# Reading a minibinder's interface with a Fur family regulator

The target is a Fur family transcriptional regulator from Mycobacteriaceae, possibly a single domain of it: MNAKQLRDQLLEVLTGASEPMSTTQARQAVTECCRRRGLPVVAEEVYHALVILARRGVVHRAADQPRRSAHWELTRRHVRRPAAG

The starting design is a 94-residue minibinder: EEESEEGEEFINRTLELGVENGDEDEKYYAFFWYIELVEKGDKKSLKKAKEFIKKNKKFVKKRVKELEERLKKHPNIPFASDLNKEIKIIKKLL

A model of the two together, with the target as the first chain:
Amino acid sequence: MNAKQLRDQLLEVLTGASEPMSTTQARQAVTECCRRRGLPVVAEEVYHALVILARRGVVHRAADQPRRSAHWELTRRHVRRPAAG
Amino acid sequence: EEESEEGEEFINRTLELGVENGDEDEKYYAFFWYIELVEKGDKKSLKKAKEFIKKNKKFVKKRVKELEERLKKHPNIPFASDLNKEIKIIKKLL
């Protein structure tokens, strides 16, 4: 898995998530998706990838958490709303 | 654009939030990101990394040793080369 593949996989898991994901939750979800290919994922690189995605404006840290850990979600939240006609 | 001041400023703010407001894991992950920026020659990140190591020396030593052991067991994991380079930087700062 290269850096682009990791970022694409993180976007996929965040798209499927119903809530913001912690860095640990995102790593676990990517690890499960990649388990069939035998490619374990290192948490340090997951955080790096999330920061890059956030710099690019695709995801952001959810600020309104009672916990202190970073939680991440897609920036384009309205994409999930079917009300657009 | 890749090295724009806006991009570096955003990354630094994100890392500062991780260090100040994060749990133990996120603080370590934000620290590790500073190390990657040090590898690229960023002087501000070097200062931040040194400050973090000074305050958290035992914790950093523990987490880096655990990462080294994982890399020895699984030398073919993604990003292994980059992670080994970053570990060498951390050891020089310890």

The site centers on a target helix carrying Glu44, Glu45, Tyr47, His48 and Val51. Around it lie the target's N-terminus, a patch formed by Thr23, Thr24 and Arg27, a strand bearing Arg61, and the loop from Pro66 to Ala70.

All structures and binding changes here are computed, and none is confirmed by measurement. Each mutant is built on the best design so far, called the working design, and compared with it. Substitutions always refer to the binder.

## The central helix and its flanks

Q: Is Gly18Ala + Ile77Tyr + Phe79Glu affinity-enhancing, affinity-reducing or neutral?

A: Strongly affinity-reducing, by prediction. In the starting design, binder Ile77 rests on target Pro40 and Val42, while binder Phe79 lies against the target's N-terminus and Glu45. The mutant cannot be placed reliably, but putting an acid beside Glu45 is a plausible cost.

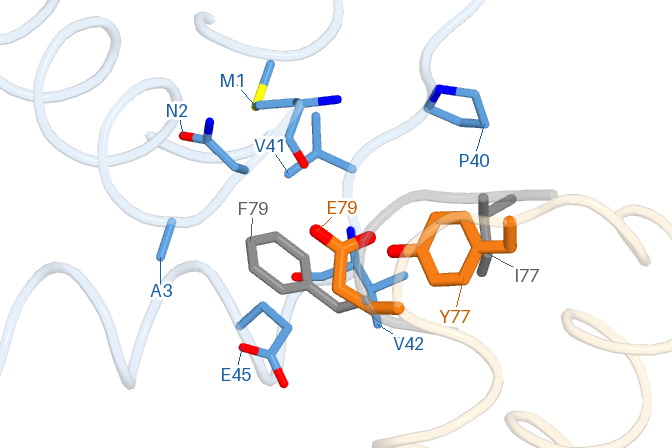
Phe79Glu and Ile77Tyr are overlaid on the earlier pose near target Pro40, Val42 and Glu45, with old side chains gray, new ones orange and target residues blue. In every panel, a dashed line is a polar contact in that particular model; the description keeps to bonds found in a majority of the models.

Q: Does Thr14Trp + Glu26Trp + Phe32Glu make a better, worse or equivalent binder?

A: A far worse predicted binder, with no dependable model of the complex. Tryptophans may crowd the spots where binder Thr14 meets target Val51 and binder Glu26 pairs with target Arg61. The new Glu32 would also face a like charge, target Glu44.

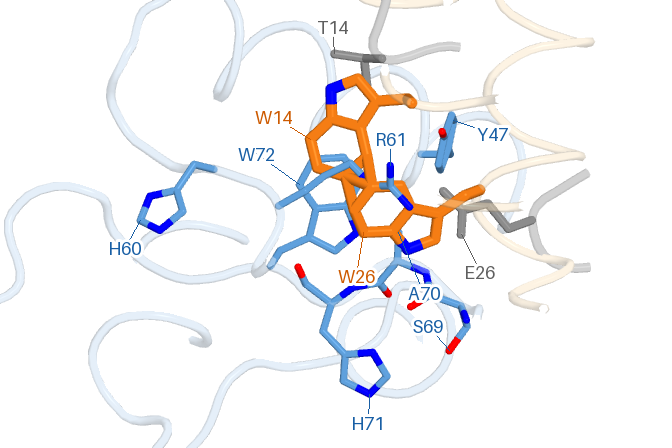
Glu26Trp and Thr14Trp are overlaid on the earlier pose near target Tyr47, Arg61 and Ala70.

Q: What does Asn21Tyr + Tyr29Gly + Trp33Met + Glu36Ser do to the strength of the complex?

A: It is predicted to strengthen it greatly, and this becomes the working design. Gly29 gives up most of the tyrosine's contact with the central helix, Met33 no longer reaches target Ile52, and Ser36 drops a hydrogen bond to target His48. The binder shifts, however: its Tyr21 makes a backbone hydrogen bond with target Ser69, and its Asp23 and Asp25 bond to target Thr24. Removing bulk at position 29 may allow this reseating, though no substitution is tested alone.

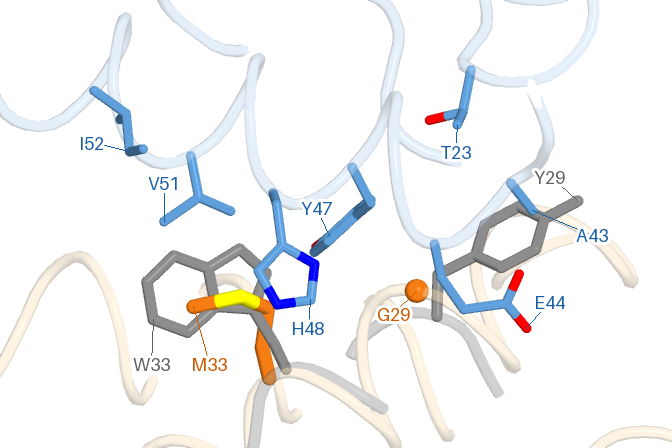
Trp33Met and Tyr29Gly appear with target Glu44, Tyr47, His48 and Val51.

## The Arg27 patch and the N-terminal edge

Q: Does Asp25Asn + His74Arg + Leu83Phe compromise binding relative to the working design?

A: Yes, predicted binding falls. Binder Asn25 still hydrogen-bonds to target Thr24, but the salt bridge to target Arg27 becomes a hydrogen bond, suggesting that charge matters here. Binder Phe83 gains contact with target Glu44 and Glu45, while binder Glu86 loses its bond to target His48.

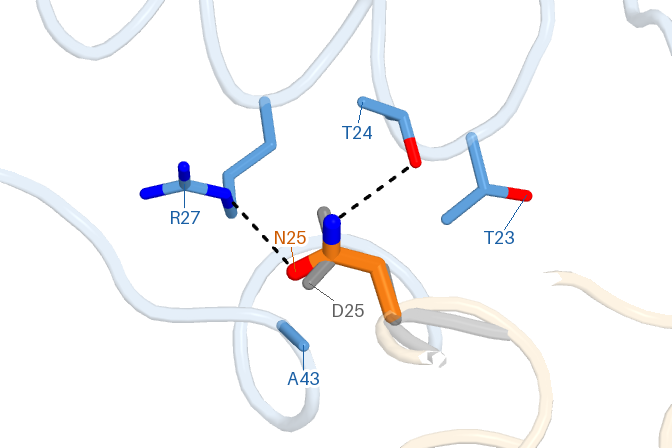
Asp25Asn appears with target Thr24, Arg27 and Ala43.

Q: What is the likely consequence of Asp25Ser + Glu26Met + Pro78Trp for target engagement?

A: Much weaker predicted engagement, without a reliable pose. The binder loses the acid that pairs with target Arg27 and the one that bonds to the backbone of target Ala70. Tryptophan may also fit poorly where proline lies against the target's N-terminus.

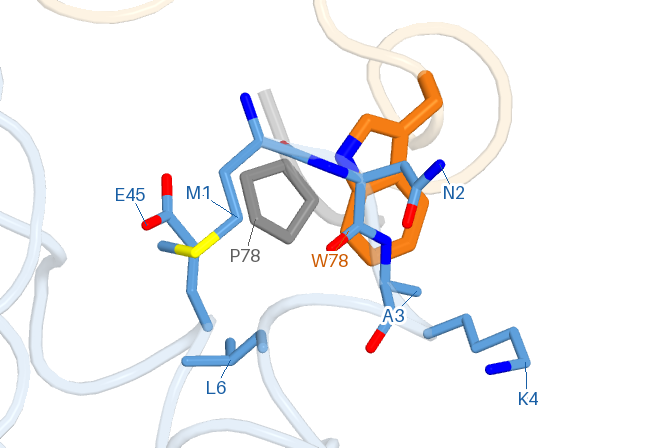
Pro78Trp is overlaid on the earlier pose near target Met1, Asn2, Leu6 and Glu45.

Q: Is the Leu15Val + Phe79Tyr mutant a better binder than the working design?

A: No, they are predicted to be on par, so neither substitution is kept. Binder Val15 only grazes target Tyr47, on which leucine sits. Binder Tyr79 retains most of the ring's contacts and adds a hydrogen bond to target Arg7. The effects may be small, or may cancel.

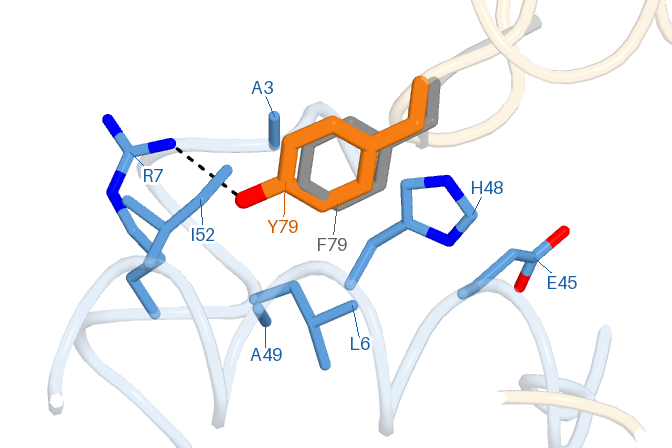
Phe79Tyr appears with target Ala3, Arg7, His48 and Ile52.

Q: How does Arg13Lys + Arg70Glu classify: affinity-enhancing, affinity-reducing or neutral?

A: Affinity-enhancing in the prediction, and both substitutions carry forward. The local contacts do not explain why. Binder Arg70 forms a salt bridge with target Glu45 and bonds to the backbone of target Pro40, whereas Glu70 hardly reaches Pro40 and Lys13 has no lasting contact. Elsewhere, binder Phe10 and Thr14 settle onto target Arg55 and Val51, respectively.

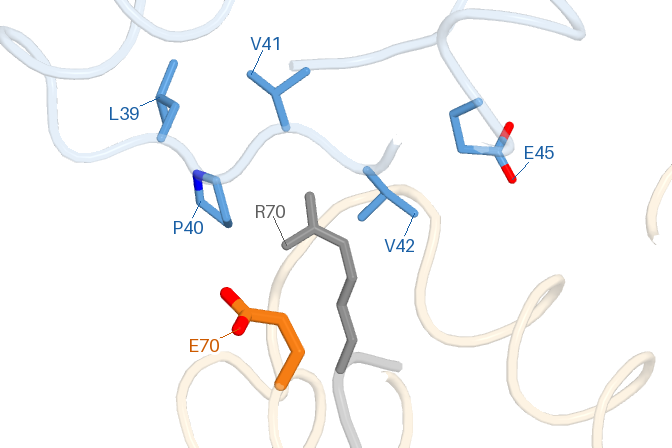
Arg70Glu appears with target Leu39, Pro40, Val42 and Glu45.

## Along the binder's first two helices

Q: Is Glu26Val + Leu67Ser + Pro78Ile a better, worse or equivalent binder?

A: A much worse one, as computed, and its placement is uncertain. In the working design, binder Glu26 pairs with target Arg61 and bonds to the backbone of target Ala70. A valine side chain can do neither. Binder Leu67 scarcely meets the target, so any cost there may involve the binder's own fold.

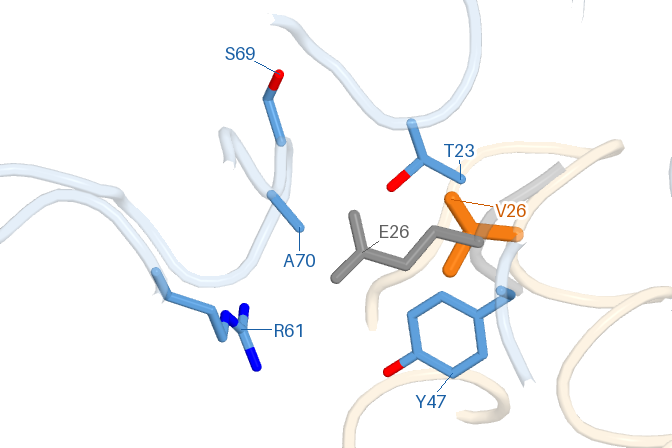
Glu26Val appears with target Tyr47, Arg61 and Ala70.

Q: How does Asp23Leu + Asp25Tyr affect the strength of the complex?

A: It sharply weakens the modelled complex, and no convincing pose emerges. Both binder aspartates hydrogen-bond to target Thr24, and Asp25 also pairs with target Arg27. Larger, uncharged side chains probably suit this polar patch poorly.

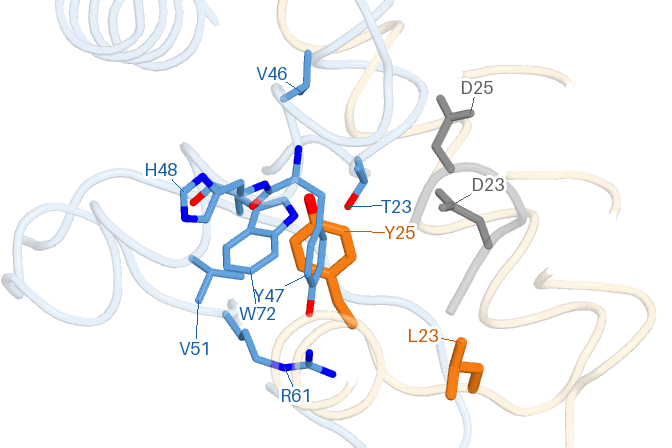
Asp25Tyr and Asp23Leu are overlaid on the earlier pose, with target Thr23, Tyr47 and Arg61 drawn.

Q: Does Leu17Ile + Gly29Ser compromise binding?

A: Yes, severely, according to the prediction. Binder Ser29 adds hydrogen bonds to the backbone of target Ala43 and Glu44, and Ile17 trades target Arg61 for Ser69. Meanwhile, binder Tyr21 and Asp23 lose their bonds to the target backbone at Ser69 and Thr24. Even a small side chain at 29 may disturb the seating, although Ile17 could also be responsible.

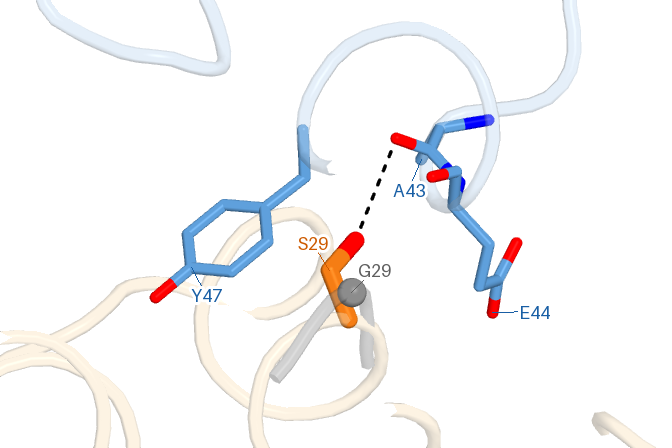
Gly29Ser appears with target Ala43, Glu44 and Tyr47.

Q: What should we expect from Tyr21Ser + Phe79Asn + Leu83Thr for target engagement?

A: Weaker engagement is predicted. Binder Ser21 loses most of the tyrosine's hold on the target loop, including the backbone bond to Ser69. Asn79 hydrogen-bonds to target Glu45 but leaves target Ala3 and Leu6, and Thr83 lets go of target Val42. Small polar residues seem to cover these surfaces less well.

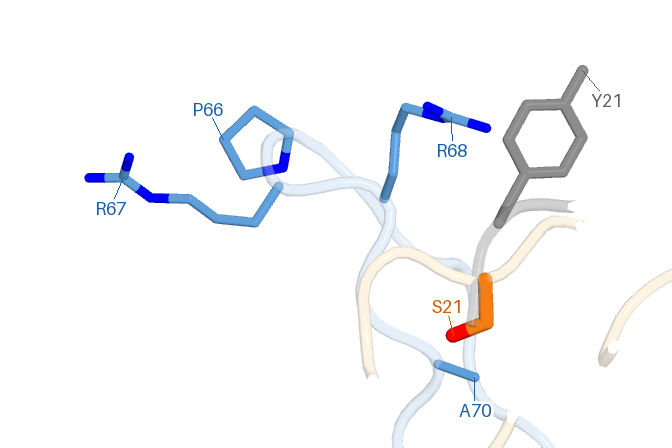
Tyr21Ser appears with target Pro66, Arg67 and Arg68.

Q: Is the Gly7Phe + Asp25Gln + Phe32Arg mutant a better binder than the working design?

A: No, it is predicted to be far poorer. Binder Phe7 lies against target Arg55, and Arg32 gains salt bridges to target Glu44 and Glu45. But Gln25 loses both the hydrogen bond to target Thr24 and the salt bridge to target Arg27, and the new charge pairs apparently do not compensate.

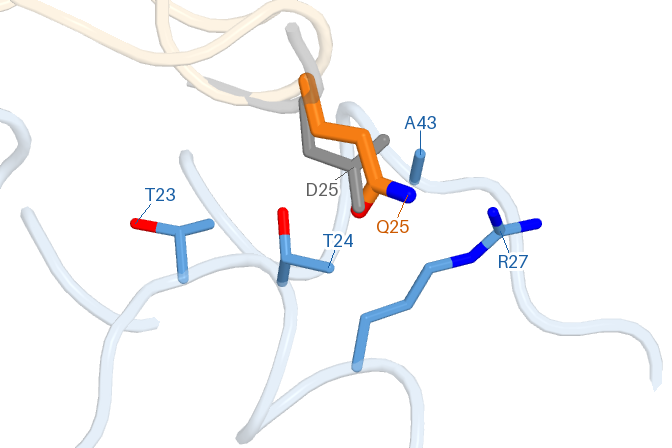
Asp25Gln appears with target Thr24, Arg27 and Ala43.

## Arg61 and the neighboring target loop

Q: Would you class Tyr21Asn + Tyr28Ile + Met33Trp as affinity-enhancing, affinity-reducing or neutral?

A: Affinity-enhancing by prediction, making it the working design. Binder positions 21 and 33 return to their starting residues. Asn21 keeps the backbone bond with target Ser69 and adds a bond to the backbone of target Pro66. Trp33 exchanges target Tyr47 for Ile52, while Ile28 stays against target Glu44. Better loop bonding and hydrophobic fit may both contribute.

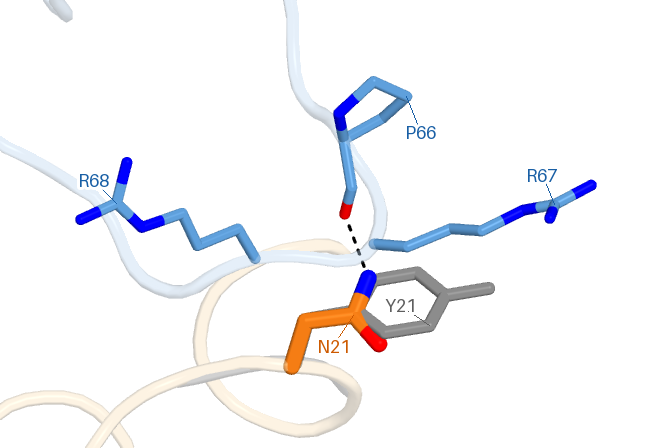
Tyr21Asn appears with target Pro66, Arg67 and Arg68.

Q: Does Glu26Asp + Phe79Lys give a better, worse or equivalent binder?

A: A worse predicted binder. Binder Asp26 keeps the bond to the backbone of target Ala70 but loses the salt bridge to target Arg61, probably because it is shorter. Lys79 leaves target Asn2 and Ala3, and binder Asn21 detaches from the target loop.

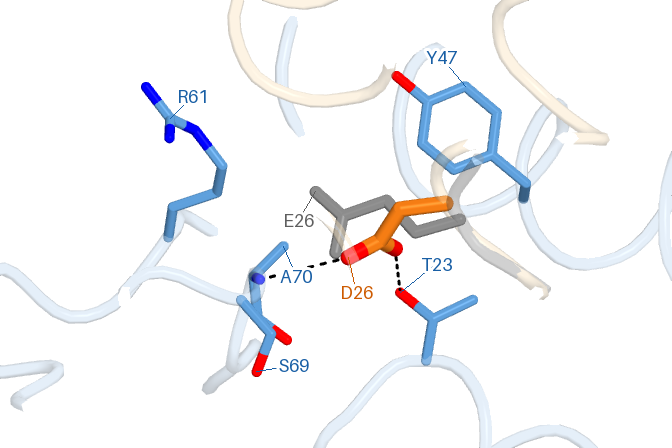
Glu26Asp appears with target Thr23, Arg61 and Ala70.

Q: What does Leu17Ala + Glu26Gln do to the strength of the complex?

A: It is predicted to weaken it greatly. Binder Ala17 loses most of leucine's contact with target Arg61 and Pro66. Gln26 has glutamate's length without its charge: it bonds to target Thr23 but gives up target Arg61 and Ala70. Loosening Arg61 from both positions may explain the large drop.

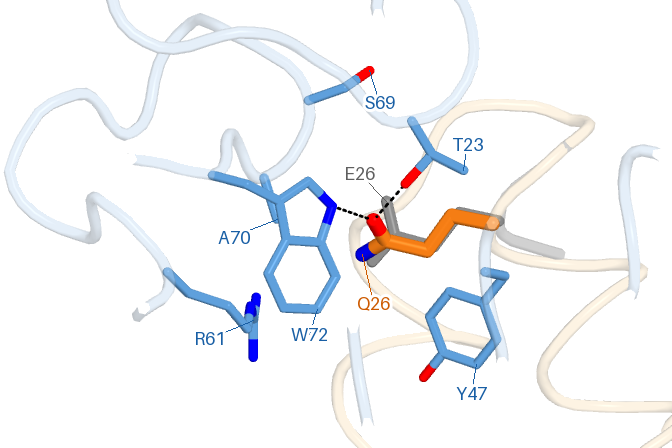
Glu26Gln appears with target Thr23, Tyr47, Arg61 and Ala70.

Q: Does Leu17Tyr + Asn21Thr + Asp23Ser + His74Ile compromise binding?

A: Yes, predicted binding falls steeply. Binder Tyr17 gains bonds to the backbone of target Arg68 and Ala70, and Ile74 stays on target Pro40. However, Thr21 loses the target loop, Ser23 loses the bonds to target Thr23 and Thr24, and binder Glu26 no longer pairs with target Arg61. These losses probably outweigh the gains.

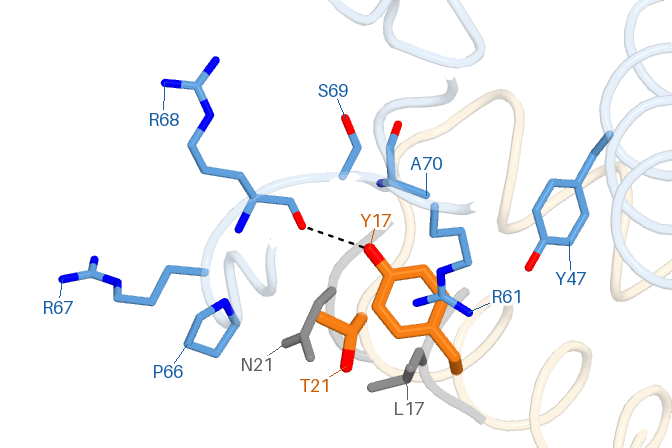
Leu17Tyr and Asn21Thr appear with target Arg61 and Pro66 through Ala70.

## What this target wants

The best design overall is predicted to bind far better than the start and carries Arg13Lys + Tyr28Ile + Tyr29Gly + Glu36Ser + Arg70Glu: EEESEEGEEFINKTLELGVENGDEDEKIGAFFWYISLVEKGDKKSLKKAKEFIKKNKKFVKKRVKELEEELKKHPNIPFASDLNKEIKIIKKLL

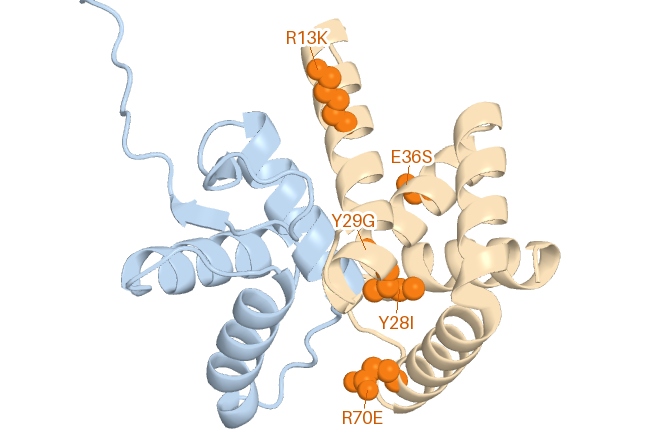
The final complex shows the target in pale blue and the binder in pale orange, with side chains that differ from the start as orange spheres.

Every mutant combines substitutions, so preferences at single positions are inferences. The predictions most consistently favor an acidic cluster on the binder: Asp23 for target Thr23 and Thr24, Asp25 for target Arg27, and Glu26 for target Arg61 and the Ala70 backbone. Every mutant that alters this cluster fares worse, even with conservative replacements.

Around that cluster, they favor glycine at binder position 29, leucine at 17 against target Arg61, and asparagine or tyrosine at 21 beside the target loop. They also favor a large hydrophobic residue at 33, over target His48 and Val51, and an aromatic ring at 79, by the target's N-terminus.

The predictions argue against neutralizing or shortening the cluster's acids, adding bulk at 29, or replacing the ring at 79 with a charged or small polar group. Extra hydrogen bonds and salt bridges elsewhere repeatedly fail to rescue mutants that give up these features.